The target is the transcriptional regulatory protein PcoR from Gammaproteobacteria.

Target sequence: MQRILIVEDEQKTGRYLQQGLVEEGYQADLFNNGRDGLGAASKGQYDLIILDVMLPFLDGWQIISALRESGHEEPVLFLTAKDNVRDKVKGLELGADDYLIKPFDFTELVARVRTYCAGHARRPQQSAPSPI

Starting nanobody, numbered sequentially along the chain: QVQLVESGGGLVQPGGSLRLSCAASGSTFRILGMGWYRQAPGEQRESVASMNSNGNTYYADSVKGRFTISRDNAKNTVALQMNSLKPEDTAVYYCHAEVVVSRRYAQYWGQGTQVTVSS

A model of the two together, with the target as the first chain:
């Protein structure tokens, strides 16, 4: 069973993601703040990390940066606001693998989760476009 | 290793003020966030206030408007100004830091300082 870490401070959104991914056959751990999220990511073995940018305590930027600095290479999908191109670029430059714009359709989320939980970003047809 | 040293606790009357300070020291490290937790007897430790390295702050609802966290990055210190203190604020206050040491994420705790608000 593939394991997904979700770090999202908005309770309704976090539970929606967790329950939906469990129904799709994943194990989904939910944390509502950056401190506990980074702690879990640093110790756990996850197949994918879903990470909101704006979090209590530590923000998503600090989490991505700390994980990559520590040699963690798990795929990271960050959640961003629709009108924030700067955040998309920043997240990818810090080492996130993809992004998803809020508000998003759950089917779009699941499609990305399936791609990254298959164990590779496949180059020919599933690569996220690099803005750089 | 990182060491956290608190100071500034003590006994104060209701409505009074205290300023807690915490200095981080040790081998090469990078601070991601610093802040304060508190624990009263028989209760769970709770986050009171924190500030991350990007300047974003958190305050527990019970202290908003009364407590102010600040930092001095040159000295790796964080301070908590506690105004309008109430008996319910009585607790041991712990400095807490989230750091990267030798490329590894770690959390460190101070020894705690007692704050007592009583007539």
């Amino acid at each position: 069973m593939q394991r997904i870490l979700i770090v999202e401070d908005e309770q309704k959104t976090g539970r929606y993601l967790q329950q939906g991914l469990v129904e799709e056959g994943y194990q989904a751990d939910l944390f509502n703040n950056g401190r506990d999220g980074l702690g879990a990511a640093s110790k756990g073995q996850y197949d994918l990390i879903i990470l909101d940018v704006m979090l209590p305590f530590l923000d998503g930027w600090q989490i991505i940066s700390a994980l990559r600095e520590s040699g963690h290479e798990e795929p990271v999908l960050f959640l961003t606001a629709k009108d924030n191109v700067r955040d998309k670029v920043k997240g990818l430059e810090l080492g996130a693998d993809d992004y998803l714009i809020k508000p998003f359709d759950f089917t779009e989320l699941v499609a990305r989760v399936r791609t990254y939980c298959a164990g590779h970003a496949r180059r020919p047809q599933q690569s996220a476009p690099s803005p750089i | 290793q990182v060491q956290l040293v608190e100071s500034g606790g003590g006994l104060v009357q209701p409505g009074g003020s205290l300023r807690l300070s915490c200095a981080a020291s040790g081998s090469t490290f990078r601070i991601l966030g610093m802040g304060w937790y508190r624990q009263a007897p028989g209760e769970q430790r709770e986050s009171v206030a924190s500030m991350n390295s990007n300047g974003n702050t958190y305050y527990a609802d019970s202290v908003k408007g009364r407590f102010t966290i600040s930092r001095d990055n040159a000295k790796n210190t964080v301070a908590l100004q506690m105004n309008s203190l109430k008996p319910e604020d009585t607790a041991v206050y712990y400095c807490h830091a989230e750091v990267v040491v030798s490329r590894r994420y770690a959390q460190y705790w101070g020894q705690g300082t007692q704050v007592t608000v009583s007539s």

All structures and binding effects here were computed, so experiments might show something different.

## Mutant 1: Y105→W

The binder's Y105, in CDR3, lay against target L38. For the Y105→W variant, predicted binding strength shrank sharply, and the starting design was kept. No reliable pose emerged; the larger indole may not have fitted beside the target helix.

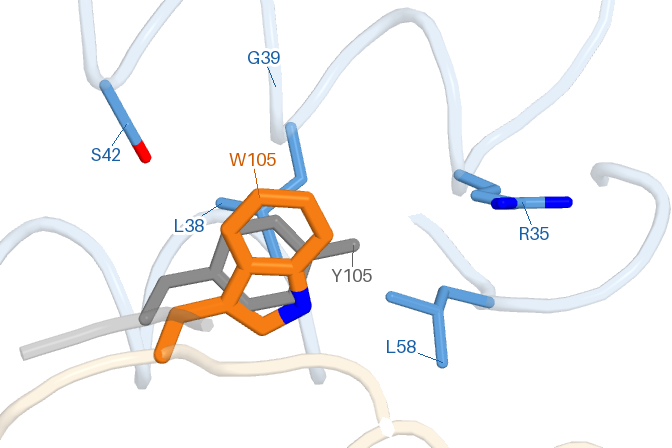
Y105→W near target L38, G39 and S42, with the old side chain gray, the new one orange and target residues blue. Each close-up shows one of several predicted models, with close polar atoms joined by dashes; the discussion ignores those that don't recur across predictions.

## Mutant 2: H96→D

H96 in CDR3 rested on target R35. Predicted affinity following H96→D turned out much lower, and the change was dropped. The complex could not be placed confidently. Although aspartate complements arginine's charge, the histidine ring may have mattered more.

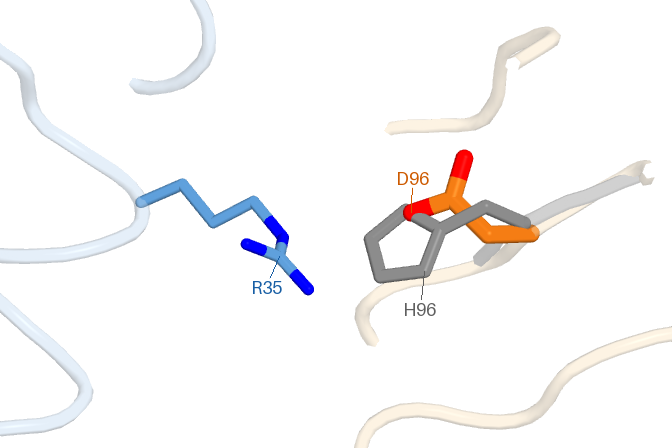
H96→D, laid onto the earlier design's pose, beside target R35.

## Mutant 3: S50→F

S50 in CDR2 touched target F57. Judged against the starting design, the variant's modelled hold was firmer, and it became the best design so far. F50 reached target R35, F57 and L58, probably covering hydrophobic surface that serine was too small to fill. Binder S47 gained a hydrogen bond to R35, while E98 lost its salt bridge there.

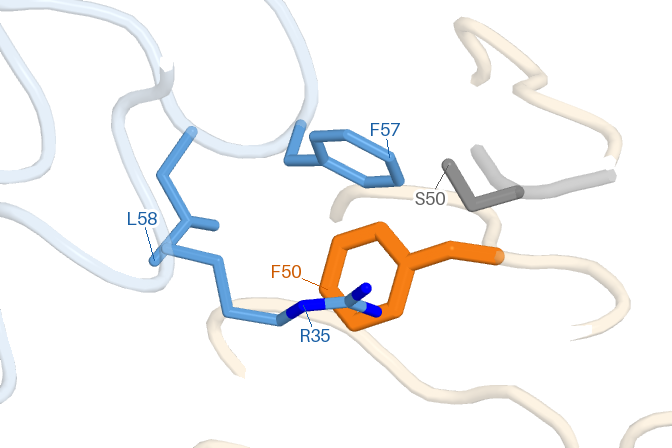
S50→F with target R35, F57 and L58.

## Mutant 4: N54→Q and Y58→F

In CDR2, N54 hydrogen-bonded to target D59, and Y58 lay against target P56 and F57. The predicted outcome was no real change in binding, and neither change was kept. Q54 and F58 preserved those contacts, suggesting that a longer amide was tolerated and the tyrosine hydroxyl was dispensable.

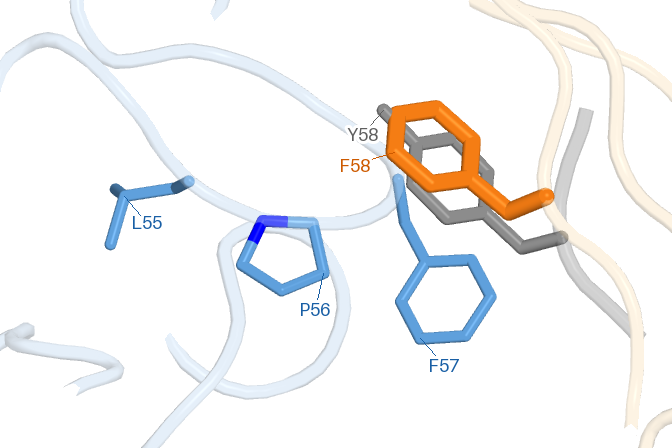
Y58→F with target L55, P56 and F57.

## Mutant 5: R104→W and Y105→R

In CDR3, R104 only grazed target S70, while Y105 sat against target L38, G39 and S42 and made a backbone hydrogen bond to S70. The model suggested that the pair left affinity far lower than before, and it was discarded. No trustworthy pose was found. Losing the tyrosine ring was a plausible cause, but W104 could also have been responsible.

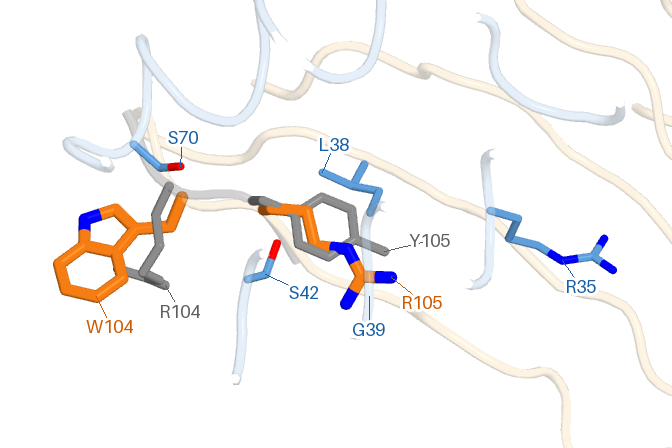
R104→W and Y105→R near target L38, G39, S42 and S70.

## Mutant 6: F50→I

The binder's F50 contacted target R35, F57 and L58. For this variant, computed binding strength fell steeply, so F50 stayed. The pose became uncertain. Hydrophobicity alone was apparently insufficient, as branched isoleucine lacks the reach and flat face of phenylalanine.

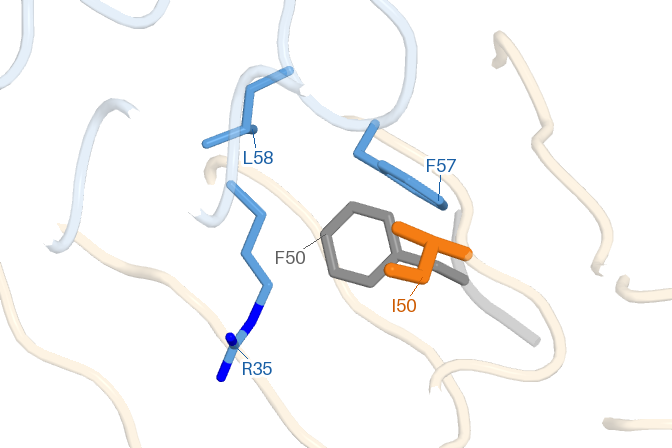
F50→I with target R35, F57 and L58.

## Mutant 7: E98→V and Y105→E

In CDR3, E98 leaned on target R35, and Y105 contacted target L38, G39, S42 and S70. Predicted affinity following these changes was lower, and both were dropped. V98 still touched R35, but E105 retained only L38. The reduced coverage of the helix may have explained the loss, though removing the charge near R35 could have contributed.

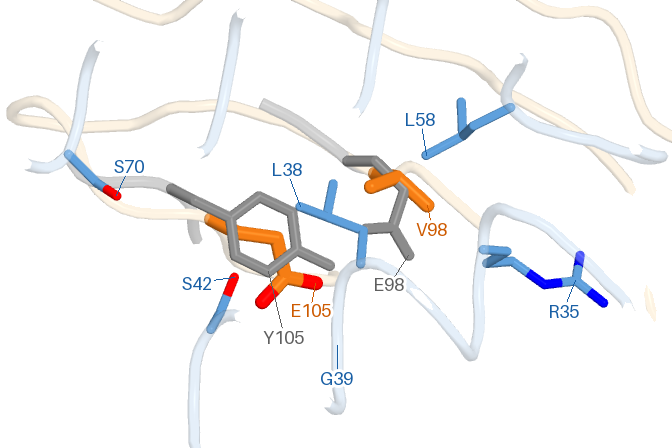
E98→V and Y105→E near target R35, L38, G39 and S42.

## Mutant 8: N52→L

N52 in CDR2 hydrogen-bonded to the backbone of target F57. Against the best design so far, the variant's predicted hold was much looser, and N52 was retained. No dependable pose resulted. Leucine is similar in size but has no side-chain hydrogen bonding, so this site probably needed a polar group.

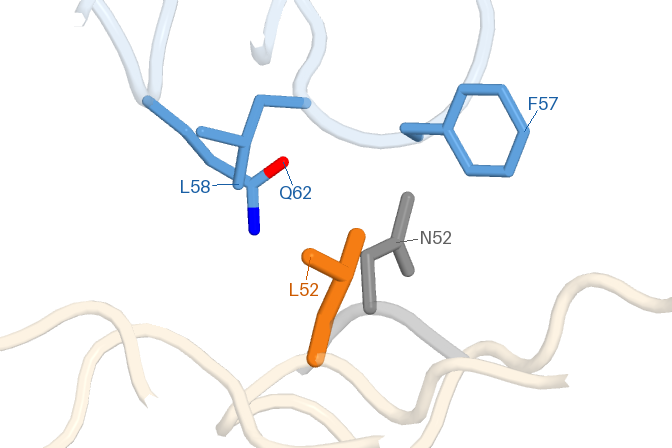
N52→L with target F57, L58 and Q62.

## Mutant 9: V100→K

V100 in CDR3 sat against target A66 and E69. The computed outcome was a large loss of binding, and the change was rejected. The model gave no convincing arrangement. Lysine might have paired with E69, but its long, charged side chain apparently suited the spot poorly.

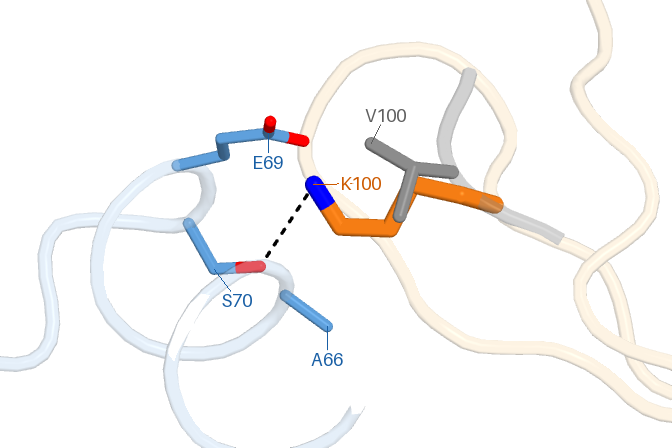
V100→K with target A66, E69 and S70.

## Mutant 10: Y58→V

The binder's Y58 rested on target P56 and F57. The model suggested that Y58→V left affinity lower, so tyrosine stayed. V58 touched the same residues, but binder S47 and Y105 lost hydrogen bonds, even as E98 regained its salt bridge. Given the tolerance of F58, an aromatic ring probably covered this loop better.

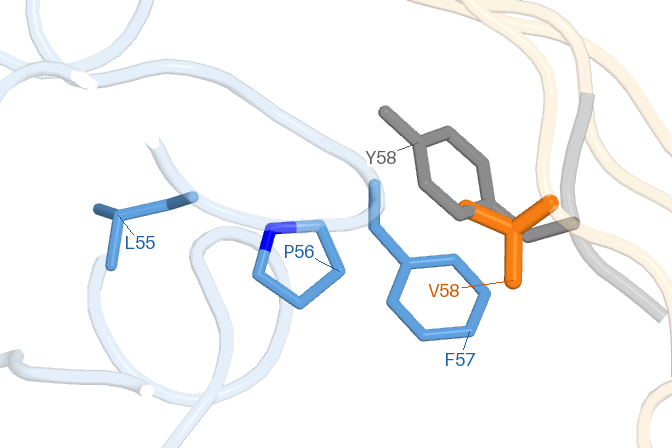
Y58→V with target L55, P56 and F57.

## Mutant 11: L32→R

L32 in CDR1 hydrogen-bonded through its backbone to target Q62. For the L32→R variant, predicted binding strength dropped greatly, and it was set aside. R32 formed a hydrogen bond to target S65, a contact with A66 and a salt bridge with E69. The Q62 bond disappeared, as did that between binder N54 and target D59, so the new contacts may have come at the cost of better ones.

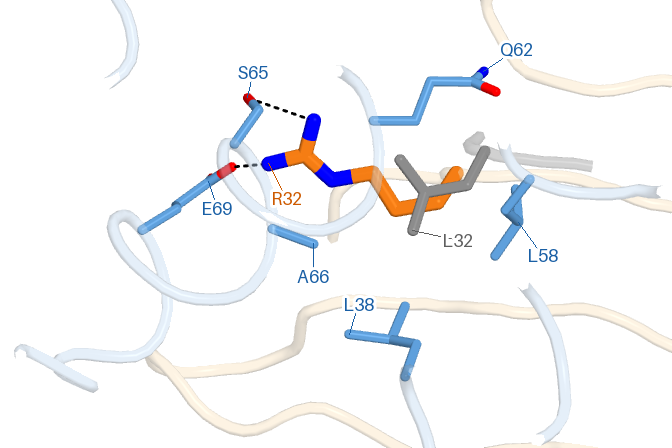
L32→R with target Q62, S65, A66 and E69.

## Mutant 12: L32→E and Y105→N

The binder's L32 backbone bonded to target Q62, and Y105 lay along target L38, G39 and S42, with a backbone bond to S70. Modelled affinity following the pair turned out far lower, and neither was carried forward. The pose was unresolved. Both changes replaced largely nonpolar side chains with polar ones, and their effects could not be separated.

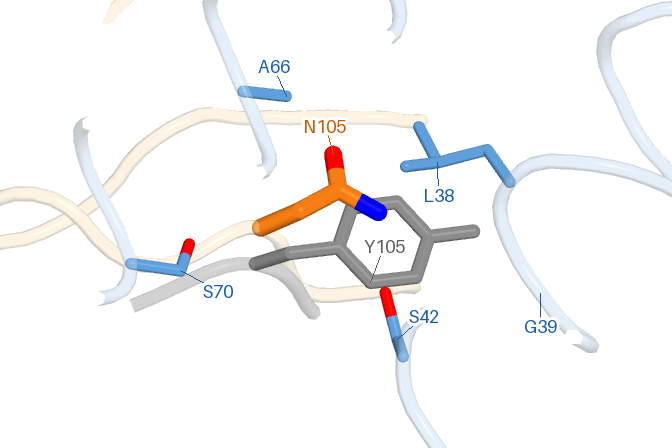
Y105→N, laid onto the earlier design's pose, near target L38, G39 and S42.

## Mutant 13: E98→D

The binder's E98 touched target R35 without a salt bridge. The variant's predicted hold was firmer, making it the best design so far. D98 formed a salt bridge with R35 and also touched target L58. Binder L32, H96 and R103 regained packing contacts, though S47 lost its bond to R35. The shorter side chain likely placed the carboxylate better.

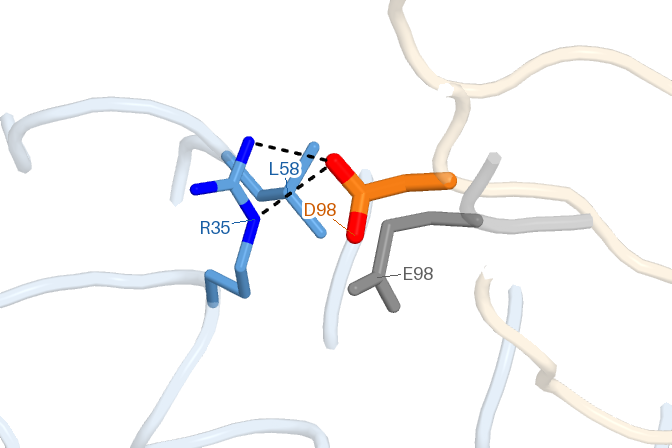
E98→D with target R35 and L58.

## Mutant 14: D98→G

The binder's D98 paired with target R35 and touched L58. The predicted outcome was a severe loss of binding, so D98 remained. Glycine made no lasting target contact, and binder Q107 also lost touch with R35. This supported a role for the salt bridge, although added backbone flexibility may have hurt too.

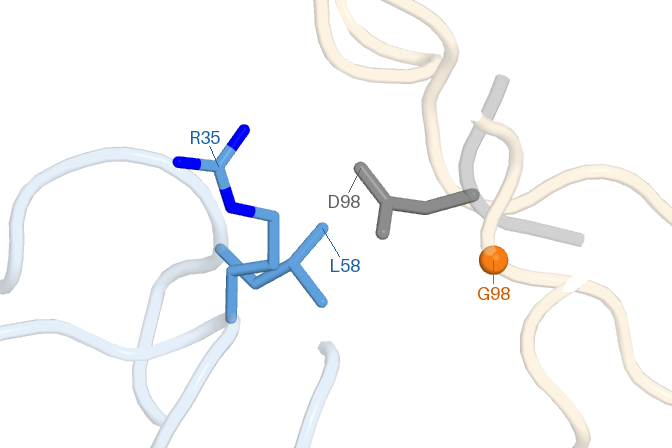
D98→G with target R35 and L58.

## Mutant 15: G33→A and S102→A

Neither G33 in CDR1 nor S102 in CDR3 contacted the target consistently. The model suggested that the pair left affinity higher, and this became the best design so far. A33 brushed target F57 and L58, while A102 still made no steady contact. Binder Y105 gained contact with L58, F50 lost it, and N52 lost its bond to the F57 backbone. The contacts did not clearly explain the gain, and neither change was tested alone.

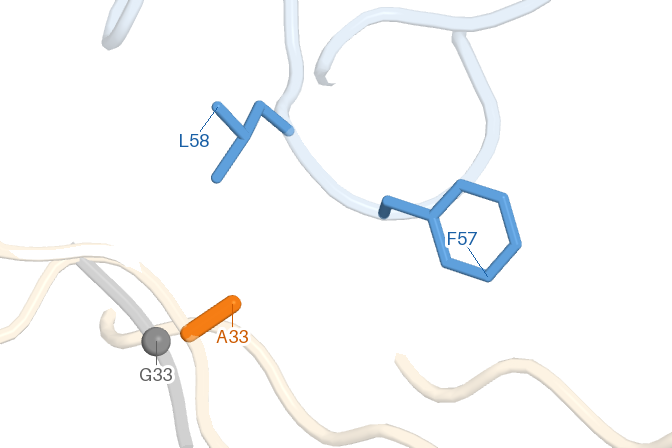
G33→A with target F57 and L58.

## Mutant 16: V100→I

The binder's V100 now only skimmed target A66 and E69. For the V100→I variant, predicted binding strength held about level, and valine was kept. I100 made the same faint contacts, so its extra carbon apparently added little.

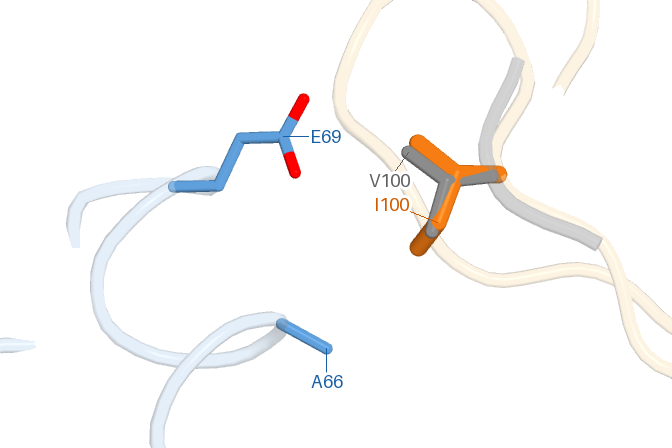
V100→I with target A66 and E69.

## Mutant 17: V100→N

The binder's V100 again started in light contact with target A66 and E69. Computed affinity following V100→N turned out lower, and the change was dropped. N100 hydrogen-bonded to E69, but binder R103 lost its packing on E69, and L32 its packing on target L58. The new bond may not have repaid those losses.

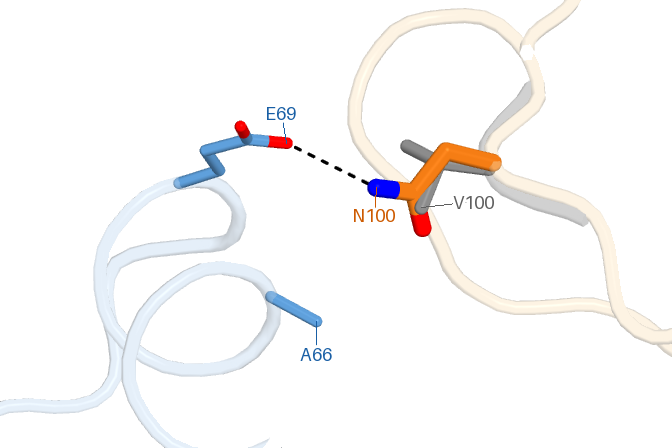
V100→N with target A66 and E69.

## What the predictions favored

The best design overall was mutant 15, carrying G33→A, S50→F, E98→D and S102→A. It was predicted to bind far better than the starting design, with a confidently modelled interface.

Final sequence: QVQLVESGGGLVQPGGSLRLSCAASGSTFRILAMGWYRQAPGEQRESVAFMNSNGNTYYADSVKGRFTISRDNAKNTVALQMNSLKPEDTAVYYCHADVVVARRYAQYWGQGTQVTVSS

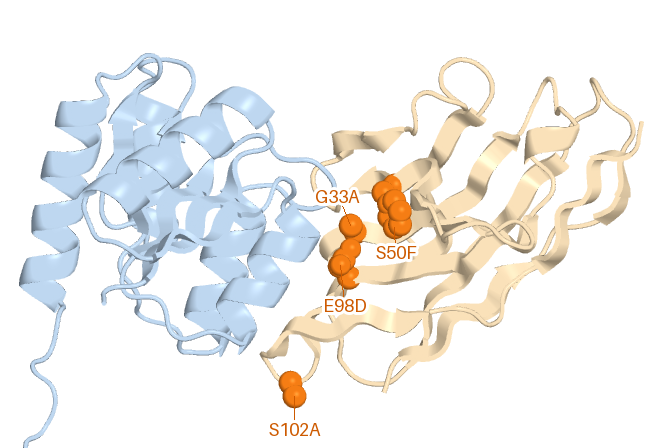
The final complex, with the target pale blue, the binder pale orange and side chains that differ from the start as orange spheres.

The predictions favored a binder that surrounded target R35 and covered the neighboring P56–L58 loop. Around R35, that meant a short acidic side chain at binder position 98, histidine at 96 and phenylalanine at 50, which also met target F57. Binder position 58 preferred an aromatic ring against F57. Tyrosine at 105 lay over target L38, G39 and L58, and every mutant replacing it fared worse, though only tryptophan was tried alone.

On the polar side, the favored design kept amides at binder positions 52 and 54 facing target D59 and Q62, and leucine at 32 with its backbone bonded to Q62. Binder R30 and R103 attended target E69, though neither was varied. Position 100 did best with valine or isoleucine, and the alanines at 33 and 102 were supported only as a pair.

The predictions disfavored trading rings for smaller side chains, removing the acid at 98 or making position 52 nonpolar. They also disfavored charged or polar replacements at 32 and 100, even when these formed a new bond to target E69.